# A nanobody against a sigma factor domain from Tuwongella immobilis

The starting design was a nanobody (VHH) of 116 residues that had no well-defined seat on its target, the Sigma70_r4_2 domain of an RNA polymerase sigma factor from Tuwongella immobilis. All structures and effects on binding here were computed, not measured, and each verdict reflects how a predictive model rated the interface.

Target sequence: MEESEWARLLKPLTPHQRKILSLRYRIGLSEKEVAIMLGLSESTIGTTCAHCIRELRSLFSHTNTRLAAAS

Starting nanobody: QVQLVESGGGLVRTGGSLRLSCAASGSDKGPLLGKWYRQAPGLQREWIATIFPDGSTDYASSVEGRFTGSRENEETVYLYLNNLEPEDTAVYYCEVISYEYIKRYWGQGTQVTVSS

Modelled complex:
């Protein structure tokens, strides 16, 4: 996925959330590695990622419904 | 922008030691996470060590106890290879991750050859 597409997908998230997801999924660091780099717990990283992914999935579902109705 | 140069590889006898270095030039901000990998002919690239910004380290079980990672400063990391065996023969790669720019940088690799 191109970096600009990544940025657009994460736009609804806070800057902090975007950093966590980018380190986890664009760079591919483990939860432990991200936790150490950011000075947070592993559980915080895991919970943040899960929450953000759920929110983005909900937004993508809504967007897809509008696009399908228009066509 | 960061450019990586690995060095310290070479030919060594079984039981010997080498020090690999990875120097990041042009790095100008924030802590960097350093990782070492190796790739032997015909095998997949294998992670072997991580050196965190605070100097703490993590190792693959295959090298724990024989290899030691360290950091001189924010620009240079080392990997000390001790008690080398022919199975350690590989190209060793350094990867550096910039937390501030959320970018990954790779070196070109340094060859380590262990003769029996």
């Amino acid at each position: 996925m191109e970096e600009s597409e990544w940025a657009r997908l994460l736009k609804p998230l806070t800057p902090h959330q975007r950093k966590i997801l980018s380190l986890r999924y664009r760079i591919g660091l483990s939860e432990k590695e991200v936790a150490i780099m950011l000075g947070l717990s592993e559980s915080t990283i895991g919970t943040t990622c899960a929450h953000c992914i759920r929110e983005l999935r909900s937004l993508f579902s809504h967007t897809n419904t509008r696009l399908a109705a228009a066509s | 922008q960061v450019q990586l140069v690995e060095s310290g590889g070479g030919l060594v006898r079984t039981g010997g030691s080498l020090r690999l270095s990875c120097a990041a030039s042009g790095s100008d901000k924030g802590p960097l996470l350093g990782k070492w990998y190796r790739q032997a002919p015909g095998l997949q690239r294998e992670w072997i060590a991580t050196i965190f910004p605070d100097g703490s380290t993590d190792y693959a079980s295959s090298v724990e106890g024989r290899f030691t990672g360290s950091r001189e400063n924010e620009e240079t990391v080392y990997l000390y290879l001790n008690n080398l065996e022919p199975e350690d023969t590989a190209v060793y790669y350094c990867e550096v991750i910039s937390y501030e720019y959320i970018k990954r940088y790779w070196g070109q690799g340094t060859q380590v050859t262990v003769s029996s």

Residues are numbered sequentially along each chain, without an antibody numbering scheme. Mutations always refer to the nanobody, whose binding loops are CDR1, CDR2 and CDR3.

## Round 1: I102->L/R104->Y

For I102->L/R104->Y, the model expected binding to fall relative to the starting design. Both mutations lay in CDR3, where one shifted the branch point of a hydrophobic side chain and the other exchanged a positive charge for an aromatic ring. Neither parent nor variant could be placed reliably on the target, so contacts did not explain the decline. The starting design was retained.

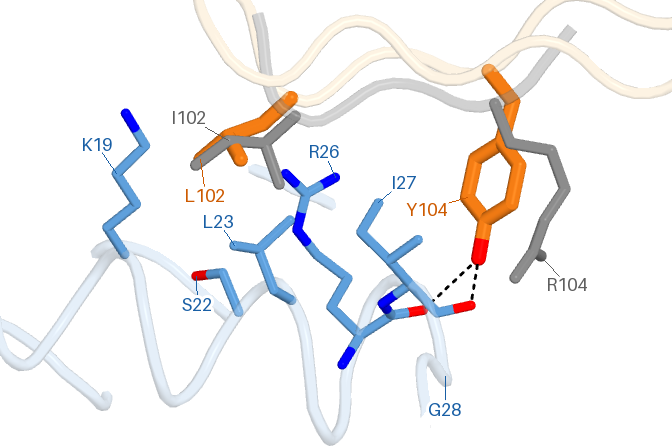
I102->L/R104->Y near target K19, L23, R26 and I27, with old side chains in gray, new ones in orange and target residues in blue. Each close-up shows one of several predicted models, with close polar atoms joined by dashes; the text follows the consensus of the predictions, so the two can differ.

## Round 2: F52->Y/P53->N/I102->V

The F52->Y/P53->N/I102->V variant was compared with the starting design, and its predicted binding was judged far better. The nanobody now took up a definite position. In CDR2, Y52 lay against target E33 and I36, while N53 rested on target M37 and hydrogen-bonded to its backbone. In CDR3, V102 nestled against target K19, S22 and L23 and made a backbone hydrogen bond to target R26.

Asparagine can donate hydrogen bonds where proline cannot, tyrosine adds a hydroxyl suited to a partly polar surface, and valine needs less room than isoleucine. Any of these might have helped, but their effects could not be separated. All three were carried forward in the best design so far.

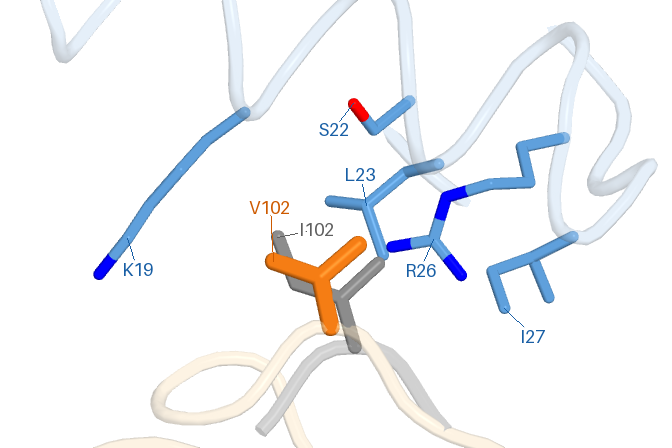
I102->V beside target K19, S22, L23, R26 and I27.

## Round 3: L32->E/S56->D

In the prediction, L32->E/S56->D seemed to hurt binding. L32 in CDR1 had only grazed target M37, and glutamate did the same. S56 in CDR2 had brushed target I36, whereas aspartate found no lasting partner. Placing carboxylates near hydrophobic side chains may have carried a cost, though such marginal contacts offered little evidence. Both mutations were discarded.

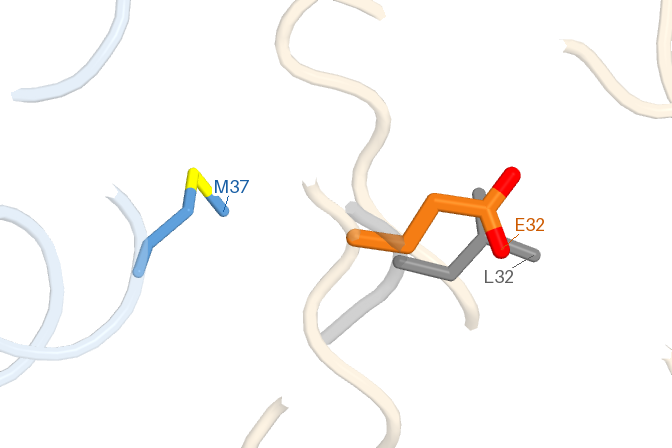
L32->E shown with target M37.

## Round 4: Y52->K/Y99->N/V102->F

After Y52->K/Y99->N/V102->F, the computed affinity was far lower, and the nanobody no longer had a dependable placement. All three original residues had been in the interface: Y52 against target E33 and I36, V102 against target K19, S22 and L23, and Y99 of CDR3 across target K19, L23, M37 and L38. Removing two rings while adding another at a compact site probably spoiled the fit, but no single mutation could be blamed. None was kept.

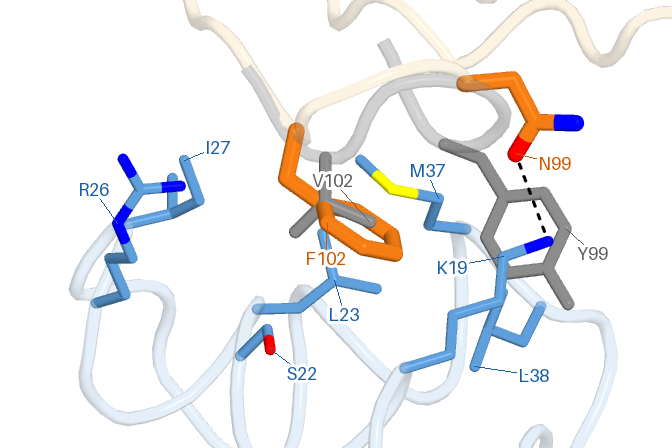
Y99->N/V102->F among target K19, S22, L23, M37 and L38.

## Round 5: Y52->V/I97->L

The model expected Y52->V/I97->L to weaken binding sharply. In the best design so far, I97 of CDR3 leaned on the hydrophobic target residues I27 and L29, and Y52 covered target E33 and I36. The variant could not be positioned with confidence. Valine lacks the reach of tyrosine, and leucine distributes its bulk differently from isoleucine, so either could have loosened the interface. The pair was dropped.

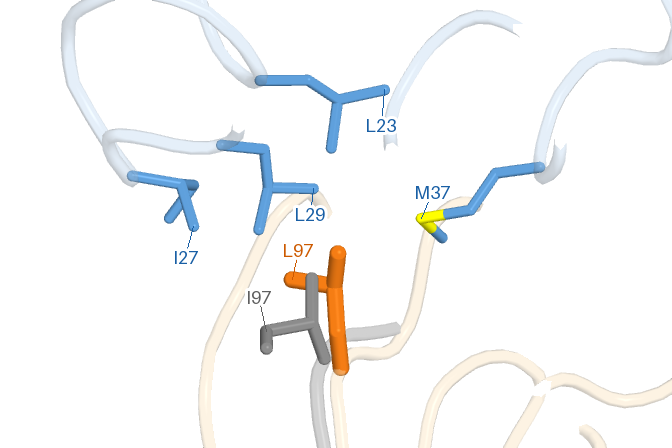
I97->L with target L23, I27, L29 and M37.

## Round 6: D58->E/I97->L

Set against the best design so far, D58->E/I97->L was judged far worse in predicted binding. Both substitutions were conservative, and both kept their partners. E58 in CDR2 preserved the salt bridge to target K32, and L97 still met target I27 and L29. Elsewhere, P31 in CDR1 lost its packing against target M37. That loss hinted at a shift in how the nanobody sat, but hardly accounted for so large a decline. D58 and I97 stayed.

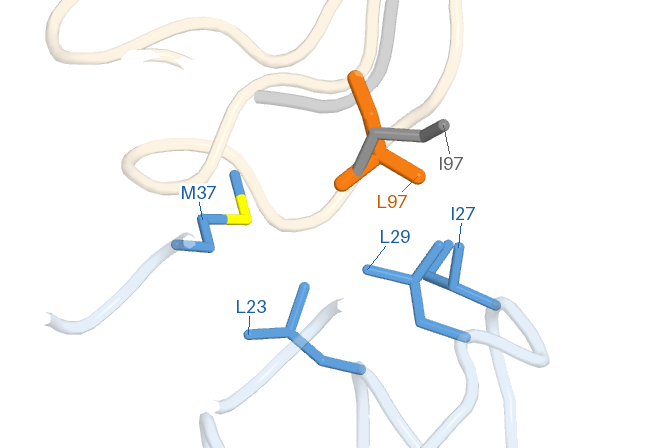
I97->L in the neighbourhood of target I27 and L29, with L23 and M37 also drawn.

## Round 7: Y52->L/I97->Y/Y99->E

As modelled, Y52->L/I97->Y/Y99->E appeared to damage binding severely, and no clear arrangement of the complex emerged. The mutations took the ring away from target E33 and I36, introduced a bulky one where isoleucine had fitted against target I27 and L29, and put a charge at a position facing target L23, M37 and L38. Crowding and the cost of burying a carboxylate were both plausible causes. The variant was set aside.

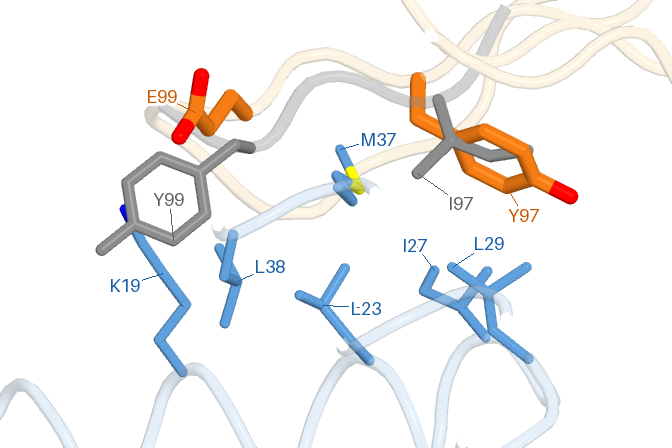
I97->Y/Y99->E with target K19, L23, I27, L29, M37 and L38.

## Round 8: Y52->N/K103->L

With Y52->N/K103->L, the predicted affinity was lower. The shorter N52 still reached target I36 but no longer lay against E33. In CDR3, K103 had formed a salt bridge with target E3, whereas leucine merely skimmed target E3 and I27. The nanobody's N53 also lost its hydrogen bond to the backbone of target M37. Both loops thus gave up interactions, and either loss could have mattered. Neither mutation was adopted.

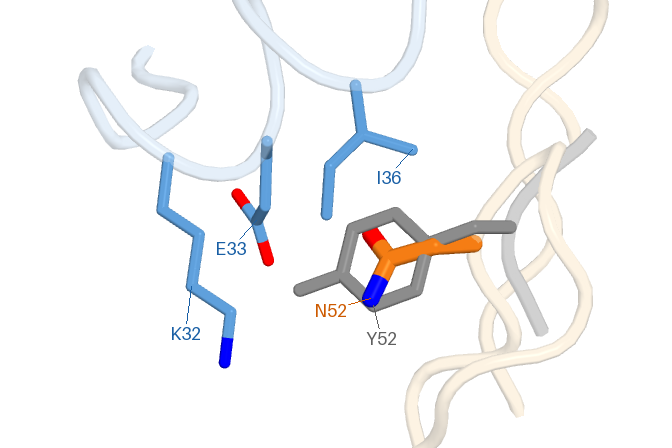
Y52->N beside target K32, E33 and I36.

## Round 9: Y99->V

For Y99->V, the model expected binding to rise. Valine kept the hydrophobic contacts with target L23 and M37 while giving up those with K19 and L38. The rest of the nanobody adjusted: Y52 gained contact with target M37, and V102 exchanged target K19 for I27. At the same time, P31 eased away from target M37, and N53 lost its hydrogen bond to that residue's backbone.

Because the mutation came alone, the gain belonged to it. A compact side chain may have let the neighbouring residues settle more comfortably on the hydrophobic patch, outweighing the lost contacts. The V99 variant became the best design so far.

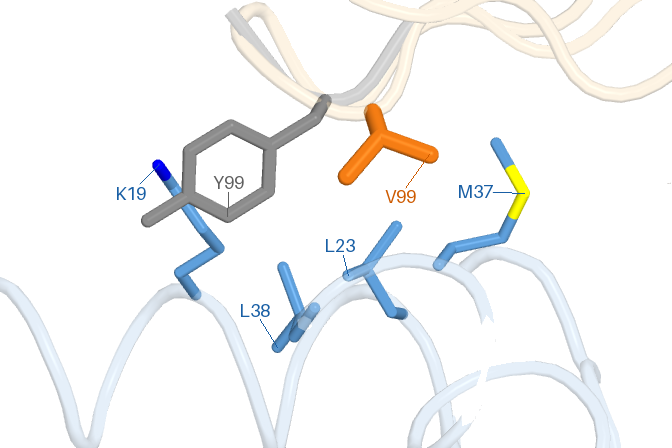
Y99->V with target K19, L23, M37 and L38.

## Round 10: L33->W/E100->P/R104->W

The L33->W/E100->P/R104->W variant was weighed against the best design so far, and its modelled binding was far worse. In the parent, L33 of CDR1 sat against target L29 and M37. In CDR3, E100 formed a salt bridge with target K19, and R104 lay along target I27 and hydrogen-bonded to its backbone. The variant had no settled position. Proline removed a charge and restricted the loop, and either tryptophan may have been too bulky. All three were rejected.

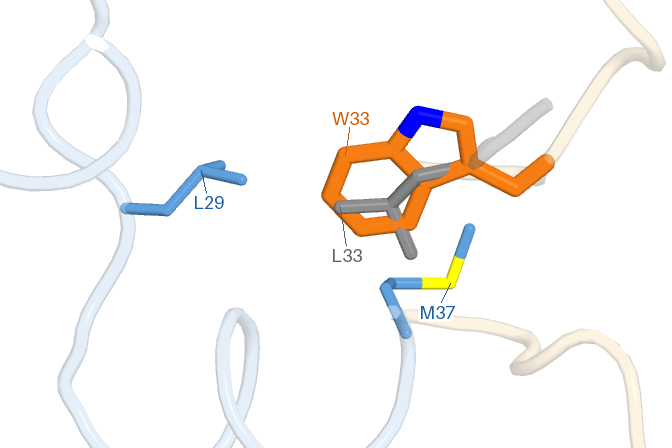
L33->W near target L29 and M37, with the variant laid onto the earlier design's pose.

## Round 11: L33->R/N53->L/E100->Y

By computation, L33->R/N53->L/E100->Y seemed to hurt binding greatly, leaving the nanobody's placement uncertain. Arginine brought a charge to the site facing target L29 and M37, leucine replaced the polar amide beside target M37, and tyrosine could not form a salt bridge with target K19. Each was a possible mismatch, although their shares were unknown. The best design so far was unchanged.

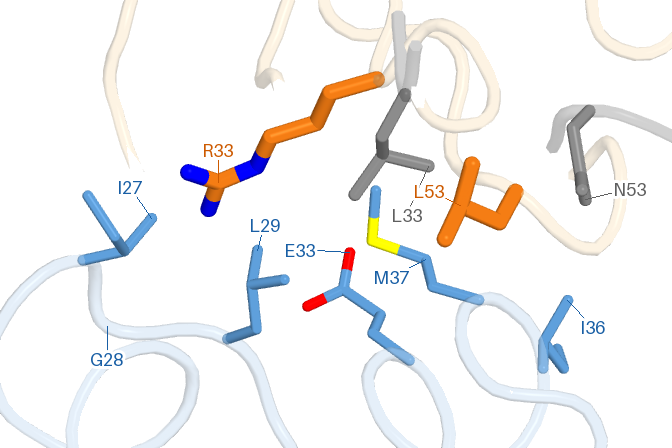
L33->R/N53->L with target I27, L29, E33, I36 and M37.

## Round 12: L33->F/D58->Y/K103->Y

After L33->F/D58->Y/K103->Y, the expected affinity was much lower, and the model found no reliable way to seat the nanobody. Phenylalanine kept position 33 hydrophobic but demanded more room beside target L29 and M37. Tyrosine at 58 removed the charge that had paired with target K32. K103 by now made only glancing contact with target E3 and I27, so the other two mutations were the likelier causes. None was carried forward.

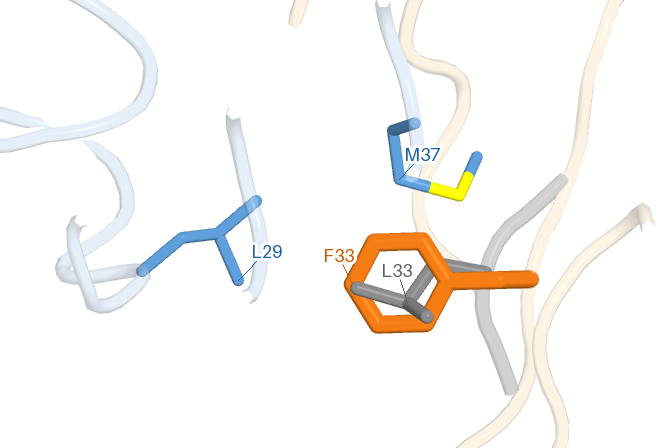
L33->F beside target L29 and M37.

## Round 13: P31->N/S98->D

The model expected P31->N/S98->D to strengthen binding. In CDR1, proline had only brushed target M37, whereas N31 hydrogen-bonded to its backbone. The nanobody's N53 regained its own hydrogen bond to that residue, and V102 recovered its contact with target K19. Position 98 in CDR3 had no persistent contact with the target as either serine or aspartate.

The new hydrogen bond made N31 the more obvious explanation, but an indirect effect of D98 on loop shape or charge could not be excluded. Both mutations entered the best design so far.

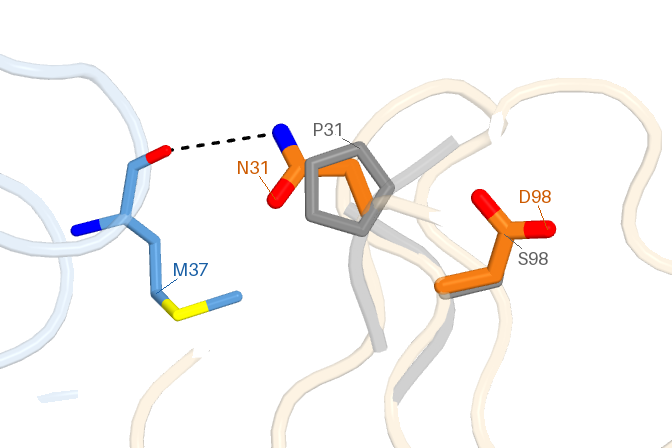
P31->N/S98->D shown with target M37.

## Round 14: I97->L/R104->Q

Compared with the best design so far, I97->L/R104->Q was judged worse in predicted binding. L97 maintained contact with target I27 and L29. Q104 still lay against target I27 but lacked arginine's hydrogen bond to its backbone, perhaps because glutamine is shorter. That was the visible loss, although leucine at 97 had also appeared in earlier declines and may have contributed. The pair was not kept.

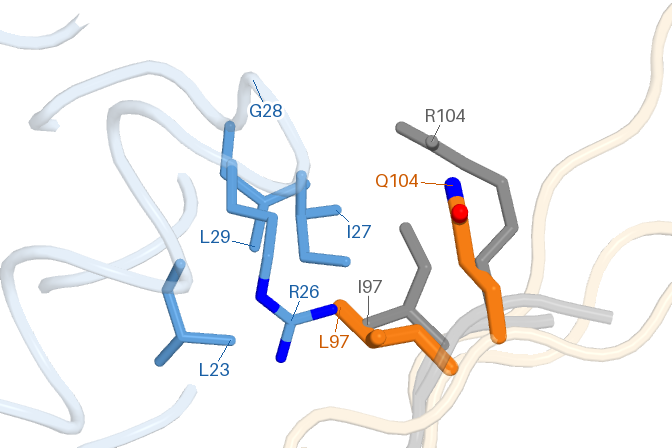
I97->L/R104->Q with target L23, R26, I27, G28 and L29.

## Round 15: Y52->L

In the model, Y52->L appeared to hurt binding badly. Leucine still touched target E33 and I36 but did not extend to M37, and the salt bridge between nanobody D58 and target K32 disappeared. This single mutation showed that hydrophobic character was not enough at position 52. Tyrosine's long ring and polar tip probably suited the mixed surface and helped hold CDR2 in register. Y52 was retained.

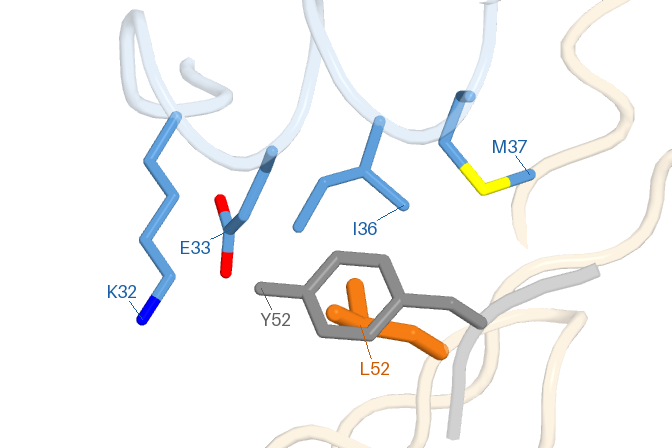
Y52->L with target K32, E33, I36 and M37.

## Round 16: N53->V/I97->L

Following N53->V/I97->L, the computed affinity was far lower, and the complex lost its defined geometry. Valine's side chain could not reproduce the hydrogen bond from N53 to the backbone of target M37, while leucine again altered the shape presented to target I27 and L29. Since the round 9 design had held its position without that hydrogen bond, its absence was unlikely to be the whole explanation. Both mutations were discarded.

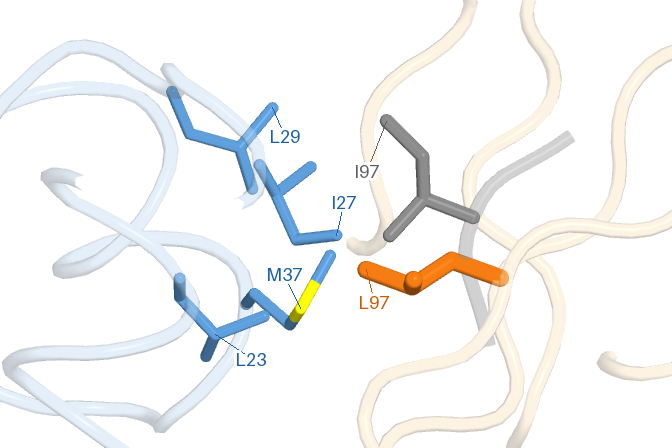
I97->L alongside target L23, I27, L29 and M37.

## The resulting design and what the target favors

The best design overall came from round 13 and was predicted to bind far better than the start, with a confidently modelled interface. It carried P31->N/F52->Y/P53->N/S98->D/Y99->V/I102->V.

Final nanobody: QVQLVESGGGLVRTGGSLRLSCAASGSDKGNLLGKWYRQAPGLQREWIATIYNDGSTDYASSVEGRFTGSRENEETVYLYLNNLEPEDTAVYYCEVIDVEYVKRYWGQGTQVTVSS

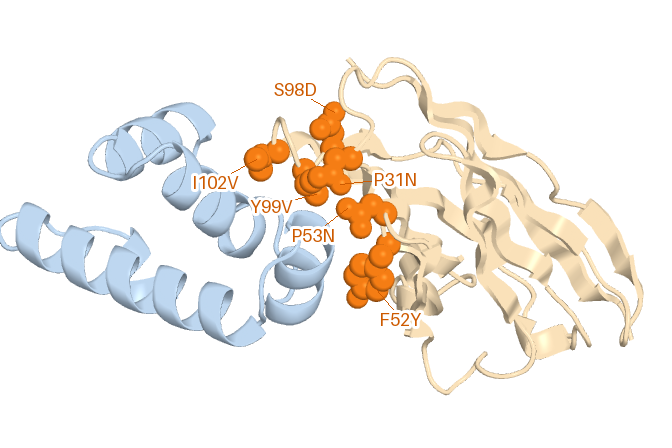
The whole final complex, with the target in pale blue, the nanobody in pale orange and side chains that differ from the start as orange spheres.

The predictions favored a binder that covered the target's hydrophobic patch of L23, I27, L29 and M37 with modest aliphatic side chains, supplied by nanobody L33, I97, V99 and V102. Valine outperformed tyrosine at 99. Position 52 instead favored tyrosine, which spanned target E33, I36 and M37 and could not be replaced by leucine. Only these two preferences were isolated by single mutations.

Around the patch, the favored design used polar groups. Nanobody N31 and N53 hydrogen-bonded to the backbone of target M37, R104 did so to that of target I27, and V102 made a backbone hydrogen bond to target R26. Complementary charges completed the interface, pairing nanobody K35 with target E33, D58 with target K32, and E100 with target K19.

On the less certain evidence of combined mutations, the predictions argued against aromatic or charged residues at binder position 33, large rings at 97, 102 or 104, polar residues at 99, and loss of the acids at 58 and 100. Even leucine at 97 appeared only in variants that fared worse. They favored compact hydrophobic side chains at the centre, tyrosine at 52, and hydrogen bonds and matched charges around the rim.